Interviewer: A methionine on a strand of the target, a YlxR domain-containing protein from Chloroflexota, is ringed by side chains from a 74-residue helical minibinder.

The target is: MAKTAPKQQPKPKHLPMRTCIACRQMKSKRELLRVVRTPDGHVQIDATGKKSGRGAYLCAKLSCWQKALKEKRLENELETTISDDDRAELEAYMATLPADEPIPARPPKGKTQPSSSTNSIASK

The starting binder is: QSLIAEFNQALDADDEVTEEFYREFMEPHREYERRFDRLEEAGASEEELYEYNQEFIRKYIRAYFEFRARKAQQ

Structure prediction before any mutation:
């Protein structure tokens, strides 16, 4: 009954969507790195997705990791403090991430300085 | 999919509204994740998990734009 005809098309093999705790964007689980609080209370990267515990997800890019650690978003999401040893490990991992896709190479509005672009209307 | 992209772009435009929304919907978001994990552990099919995920995504994004409309009214 269910084992023949319905598998004709490739199923959408998209992993479930998760939210990055830094940028809050919704992305596939494959695009995100999982950080887990294990039952022992350790906070560590879960590269395989197999570790037991409460998880939090982050984009694999430096700016998201910097924000999450600086603003304590991992601690908030995992509801724990992060030991000095675990933090050192997370920061070592963060150092391997690419600097963001080169979005911040220029202001968000183009080539001119955002506040000193002389808008003839506004600044006279 | 384009719905997700539009949502992500809207989140990027206003950090304060985004954080307020997330704080208000943190519990439903965690409940979704727990339910998803329970379904997966119970052996739910990939199609069931996909449909559950899609339903949550639509609800979550709708809730965001409704939240944003309420904030704009204030």
């Amino acid at each position: 009954m269910a084992k023949t005809a319905p598998k004709q098309q490739p199923k959408p093999k998209h992993l479930p969507m998760r939210t990055c705790i830094a940028c809050r964007q919704m992305k596939s689980k494959r695009e995100l790195l999982r950080v887990v609080r294990t039952p022992d209370g350790h906070v560590q990267i879960d590269a395989t997705g197999k570790k037991s515990g409460r998880g939090a997800y982050l984009c694999a890019k430096l700016s998201c990791w910097q924000k999450a650690l600086k603003e304590k978003r991992l601690e908030n999401e995992l509801e724990t403090t992060i030991s000095d040893d675990d933090r050192a490990e997370l920061e070592a991992y963060m150092a391997t991430l690419p600097a963001d896709e080169p979005i911040p190479a220029r202001p968000p509005k183009g080539k001119t300085q955002p506040s000193s672009s002389t808008n003839s209307i506004a600044s006279k | 999919q384009s719905l997700i992209a539009e949502f992500n772009q809207a989140l990027d435009a206003d950090d304060e509204v985004t954080e307020e929304f997330y704080r208000e919907f943190m519990e439903p978001h965690r409940e979704y994740e727990r339910r998803f994990d329970r379904l997966e552990e119970a052996g739910a099919s990939e199609e069931e998990l996909y449909e559950y995920n899609q339903e949550f995504i639509r609800k979550y994004i709708r809730a965001y734009f409704e939240f944003r409309a309420r904030k704009a009214q204030q």

What surrounds that methionine?

Designer: It is target M26, and binder I4, F7, I57 and Y60 all rest against it. Every structure here is computed, and effects on binding are read from those models, not measured. Each step edits the incumbent, the best design so far.

Interviewer: What does E51→R/N53→D do?

Designer: It is predicted to boost binding, and both edits stay. On binder helix 3, D53 keeps the asparagine's hydrogen bond to the backbone of target M17 and adds one to target H14. Binder position 51 has no steady partner either way, so D53 seems the likelier contributor, though it isn't isolated.

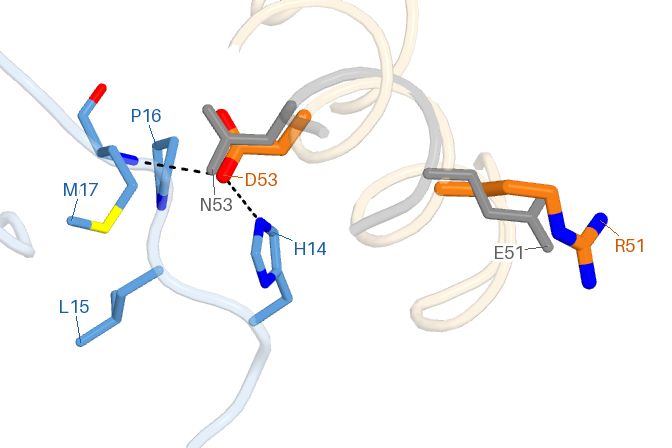
E51→R/N53→D with target H14 to M17, old side chains in gray, new in orange and target residues in blue. Throughout, dashed lines are the polar contacts of just the one model drawn; the description keeps to bonds found in a majority of the models.

Interviewer: And T18→Y/Y50→L?

Designer: Predicted binding is weaker, so the incumbent stands. Binder positions 18 and 50 still meet target R24 and H14 respectively, but binder F36 and E46 lose H14, and binder L11 loses target Q25. The changes in size may unsettle these neighbours.

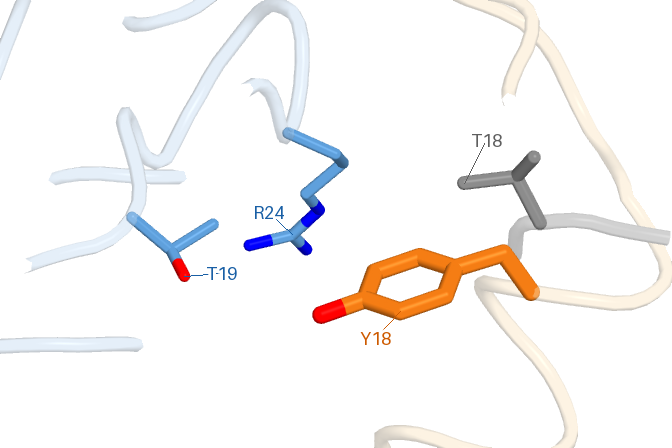
T18→Y beside target T19 and R24.

Interviewer: What about E19→D, on helix 2?

Designer: Predicted affinity is about unchanged, and the edit isn't kept. Aspartate makes the same salt bridges to target R24 and R73, suggesting that either acid can reach them.

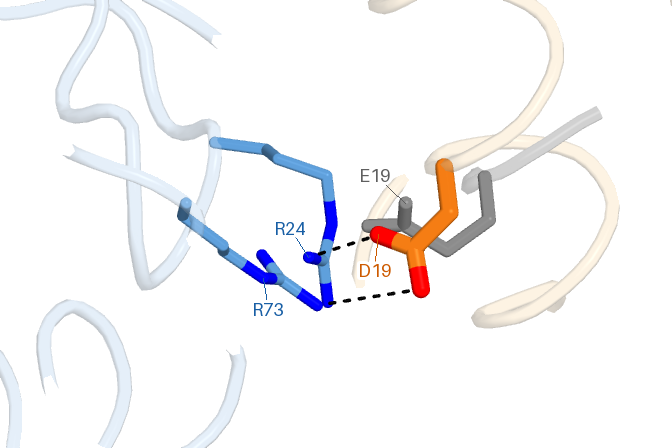
E19→D with target R24 and R73.

Interviewer: How does I4→T/I57→L fare?

Designer: It comes out behind in the prediction and is dropped. Binder L57 still touches target M17 and M26, but T4, on helix 1, keeps only M17. A smaller, more polar side chain probably covers these greasy methionines less well, although either edit could be responsible.

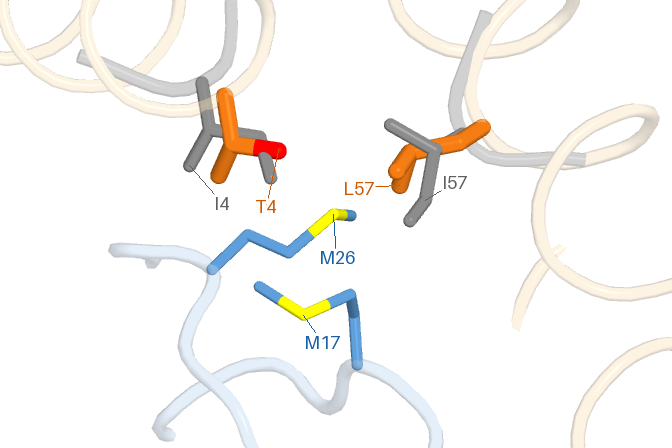
I4→T/I57→L with target M17 and M26.

Interviewer: And F7→S/E33→Q?

Designer: The pair is predicted to be very harmful and is discarded. In the incumbent, binder F7 lies against target M26, and binder E33 forms a salt bridge with target R18. The variant can't be placed reliably, so blaming the missing ring or charge is only inference.

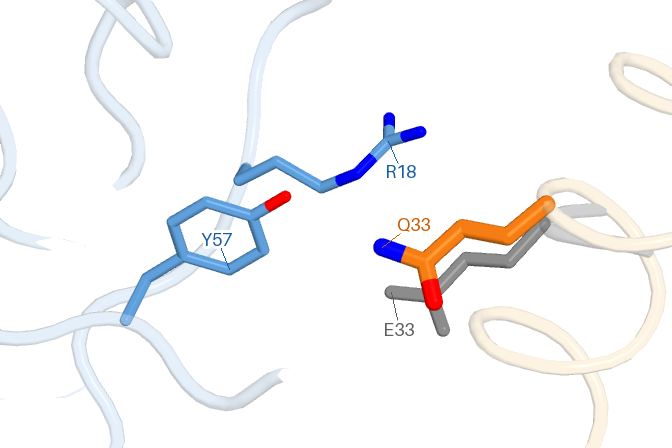
E33→Q near target R18 and Y57, with the variant laid onto the incumbent's pose.

Interviewer: What comes of E19→Y/I57→F?

Designer: Predicted affinity decreases sharply, so neither stays. Binder Y19 only grazes target R24, where glutamate paired with both R24 and R73, while binder F57 still meets the target methionines. Losing the acid is a plausible cause, but the added bulk may matter too.

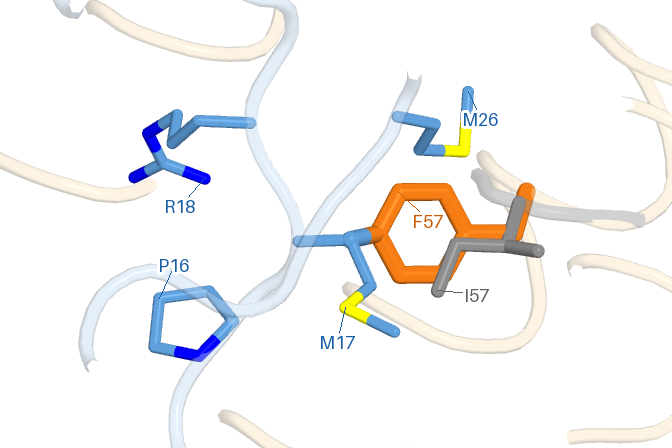
I57→F near target M17 and M26, with the old binder laid onto the new pose.

Interviewer: What about I4→L/F7→W?

Designer: Predicted binding is far weaker, and the incumbent remains. Both positions keep their methionine partners, yet binder F36, E46 and D53 lose interactions with target H14. Perhaps the new shapes shift the binder, but the local contacts don't explain so large a drop.

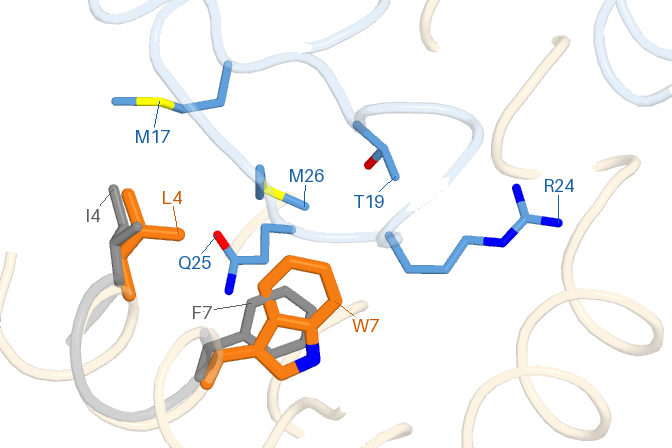
I4→L/F7→W with target M17, Q25 and M26.

Interviewer: And R30→H/F36→Y, on helix 2?

Designer: This comes out ahead in the prediction and becomes the incumbent. Binder R30 sits near target R54, positive against positive, whereas H30 nestles against target R54 and E77 and hydrogen bonds to both. Binder Y36 keeps target P16 but loses H14. Relief of repulsion is a reasonable guess, though the edits aren't separated.

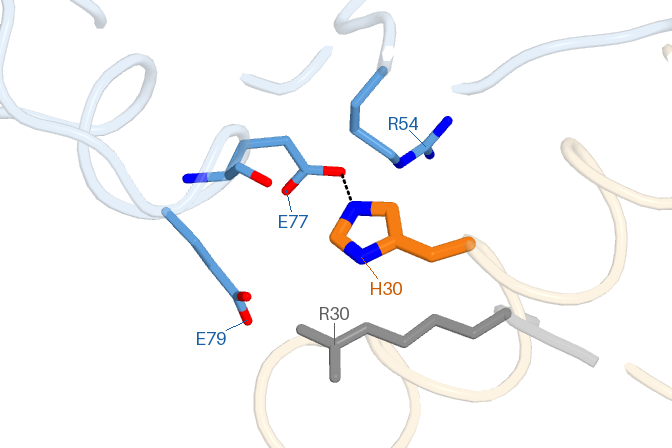
R30→H with target R54, E77 and E79.

Interviewer: What does L11→D/D53→Y do?

Designer: It is predicted to diminish binding greatly and is set aside. The incumbent's L11 leans on target R24, while its D53 bonds to the target M17 backbone and now pairs with target R18. No dependable arrangement emerges for the variant; either edit might disrupt its site.

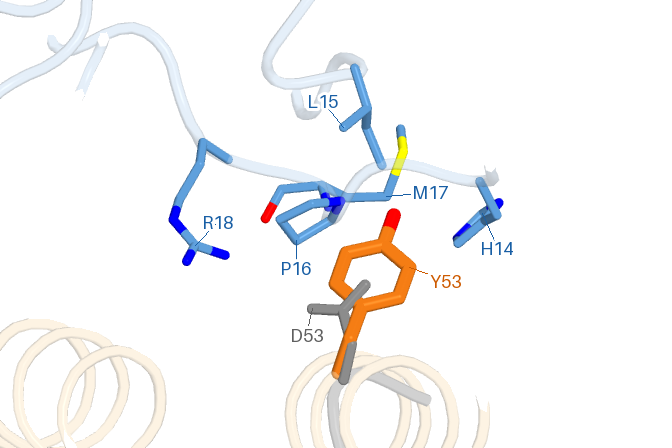
D53→Y near target H14 to R18, with the variant laid onto the incumbent's pose.

Interviewer: How about M26→Y/I57→F, involving the binder's own M26?

Designer: Predicted affinity decreases, and both are dropped. Binder Y26 keeps the contact with target E77 and adds hydrogen bonds to its backbone and to target R54 and E79. Binder F57 retains both target methionines. These contacts don't explain the loss, though F57 now features in two setbacks, which may indicate a poor fit.

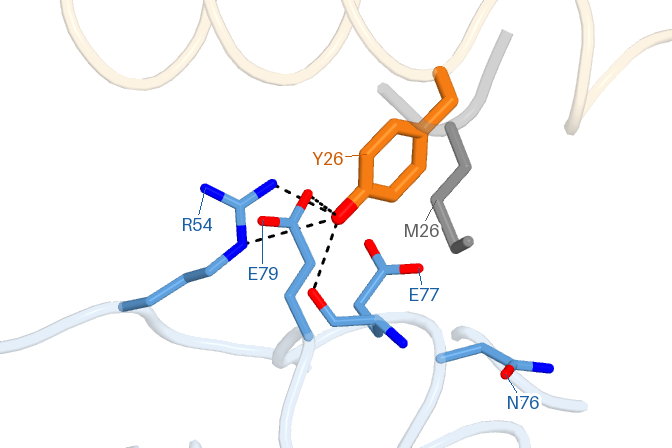
Binder M26→Y with target R54, E77 and E79.

Interviewer: And D12→N, on helix 1?

Designer: It is predicted to be harmless but no help, so the incumbent stays. Neither side chain has a lasting contact with the target, which may be why.

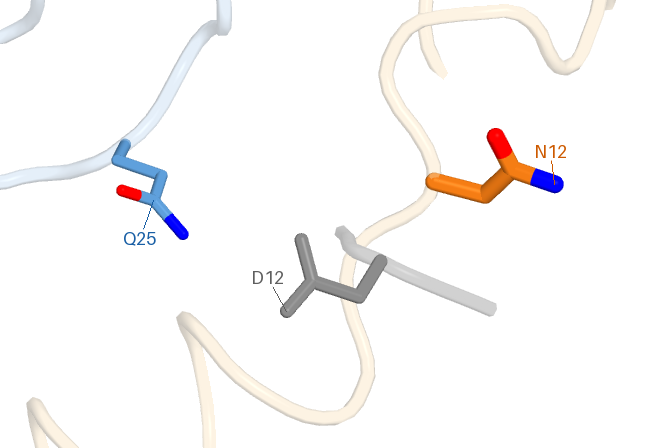
D12→N with target Q25.

Interviewer: What happens with Y36→F/D53→V?

Designer: It falls far behind in the prediction and isn't kept. Binder F36 still rests on target P16, but V53 merely brushes target L15 and M17, losing the backbone hydrogen bond and the salt bridge to target R18. Since earlier incumbents carry F36, suspicion falls mainly on valine.

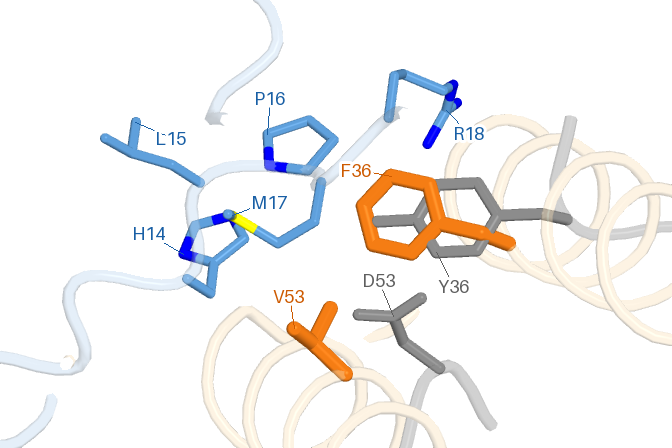
Y36→F/D53→V with target H14 to R18.

Interviewer: And H30→R/D53→N?

Designer: Restoring these starting residues is predicted to be very harmful, so H30 and D53 remain. Binder R30 gains a salt bridge to target E77 but again sits near the positive target R54. Binder N53 keeps only its contact with target P16. Repulsion and lost polar bonds may both contribute.

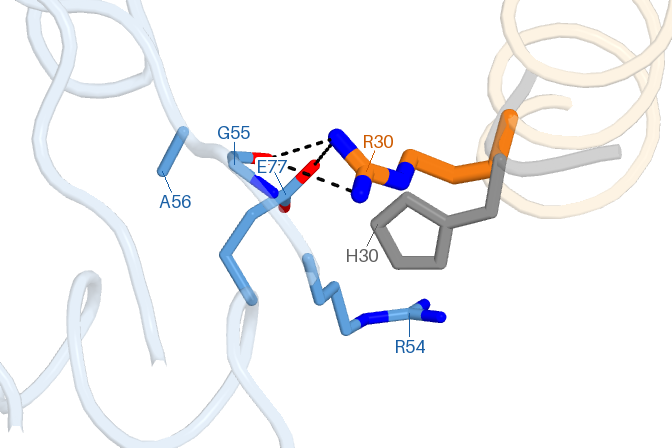
H30→R with target R54 and E77.

Interviewer: What about H29→R, on helix 2?

Designer: Predicted affinity increases, and the edit is carried forward. Histidine hardly reaches target T19, while arginine forms a salt bridge with target E77. Binder Y22 loses its hold on E77, but the charge pair apparently outweighs that.

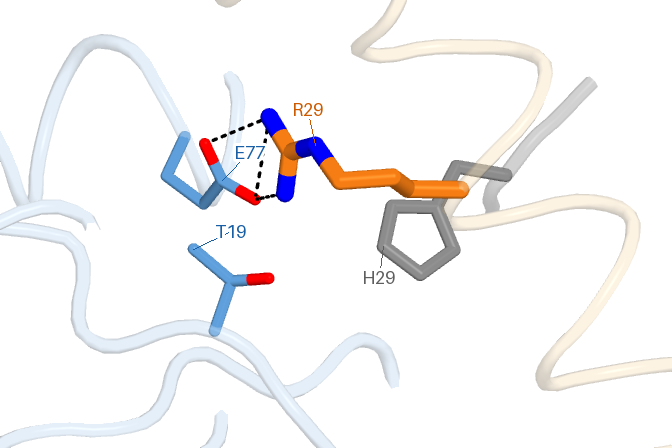
H29→R with target T19 and E77.

Interviewer: How does E19→D/M26→K fare?

Designer: Predicted binding is stronger, and both join the incumbent. Binder D19 keeps its bridges to target R24 and R73. Binder K26 lies along target E77 and E79 as methionine does, adding a salt bridge to E79 and a hydrogen bond to the target N76 backbone, despite the like charge of target R54 nearby. E19→D alone is neutral in an earlier step, so lysine probably supplies the gain.

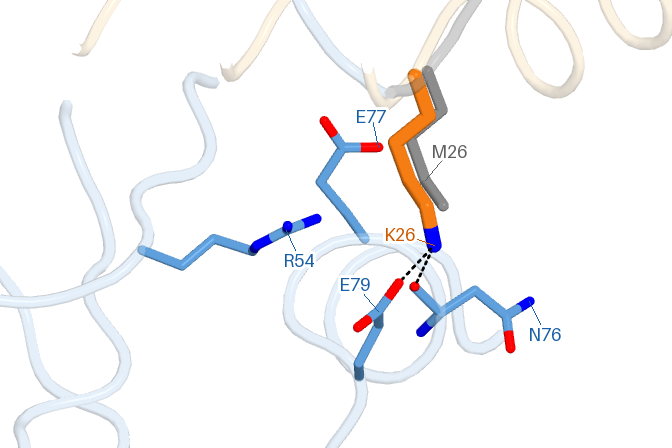
Binder M26→K with target R54, N76, E77 and E79.

Interviewer: And N8→Y/E27→Y?

Designer: The pair is predicted to diminish binding severely and is rejected. Binder Y8 preserves the contacts with target Q25 and the M26 backbone, but binder I4 and F7 come away from the target methionines. Binder Y27 trades a salt bridge with target R54 for a hydrogen bond to target E79. Either loss could matter.

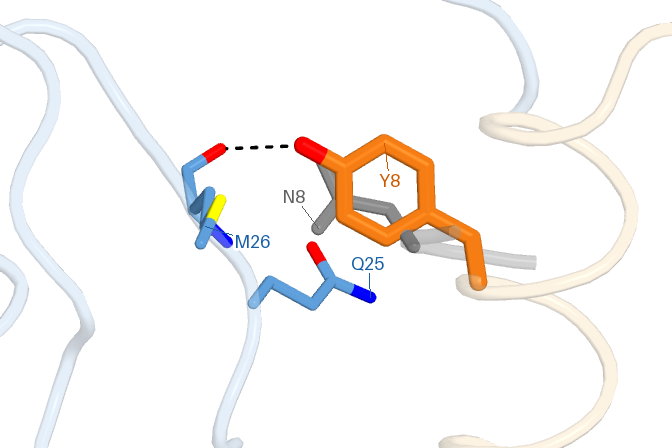
N8→Y with target Q25 and M26.

Interviewer: Which design is best overall?

Designer: The one carrying E19→D/M26→K/H29→R/R30→H/F36→Y/E51→R/N53→D. Its predicted binding is far stronger than the start's, and its interface is modelled with confidence.

Its sequence is: QSLIAEFNQALDADDEVTDEFYREFKEPRHEYERRYDRLEEAGASEEELYRYDQEFIRKYIRAYFEFRARKAQQ

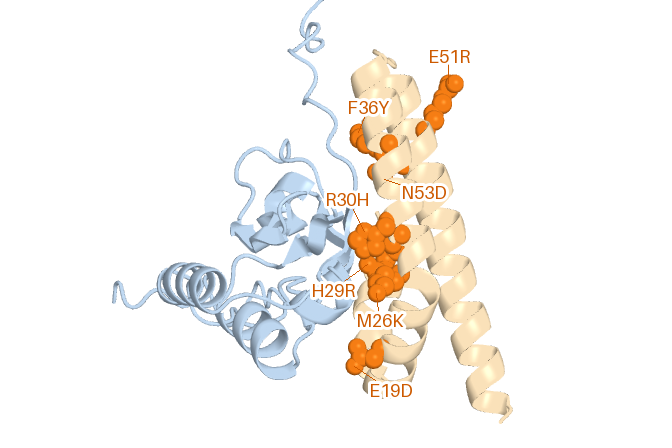
The final complex, with the target pale blue, the binder pale orange and side chains that differ from the start as orange spheres.

Interviewer: So what does this target want from a binder?

Designer: The predictions favor a hydrophobic cover over target M17 and M26, built from binder I4, F7, I57, Y60 and I61, with binder N8 bonding to the M26 backbone and L11 alongside. They favor acids facing the target's arginines: either length at binder 19 for R24 and R73, and glutamates at binder 33 for R18 and 27 for R54. Binder 53 does best as aspartate, bonded to the target M17 backbone, with an aromatic ring at binder 36 against target P16. Opposite target E77 and E79, they favor binder K26 and R29, with histidine at 30, close to target R54.

Variants that resize the hydrophobic cover, remove those acids or return arginine to binder 30 fare worse in the predictions, though these warnings all rest on paired edits.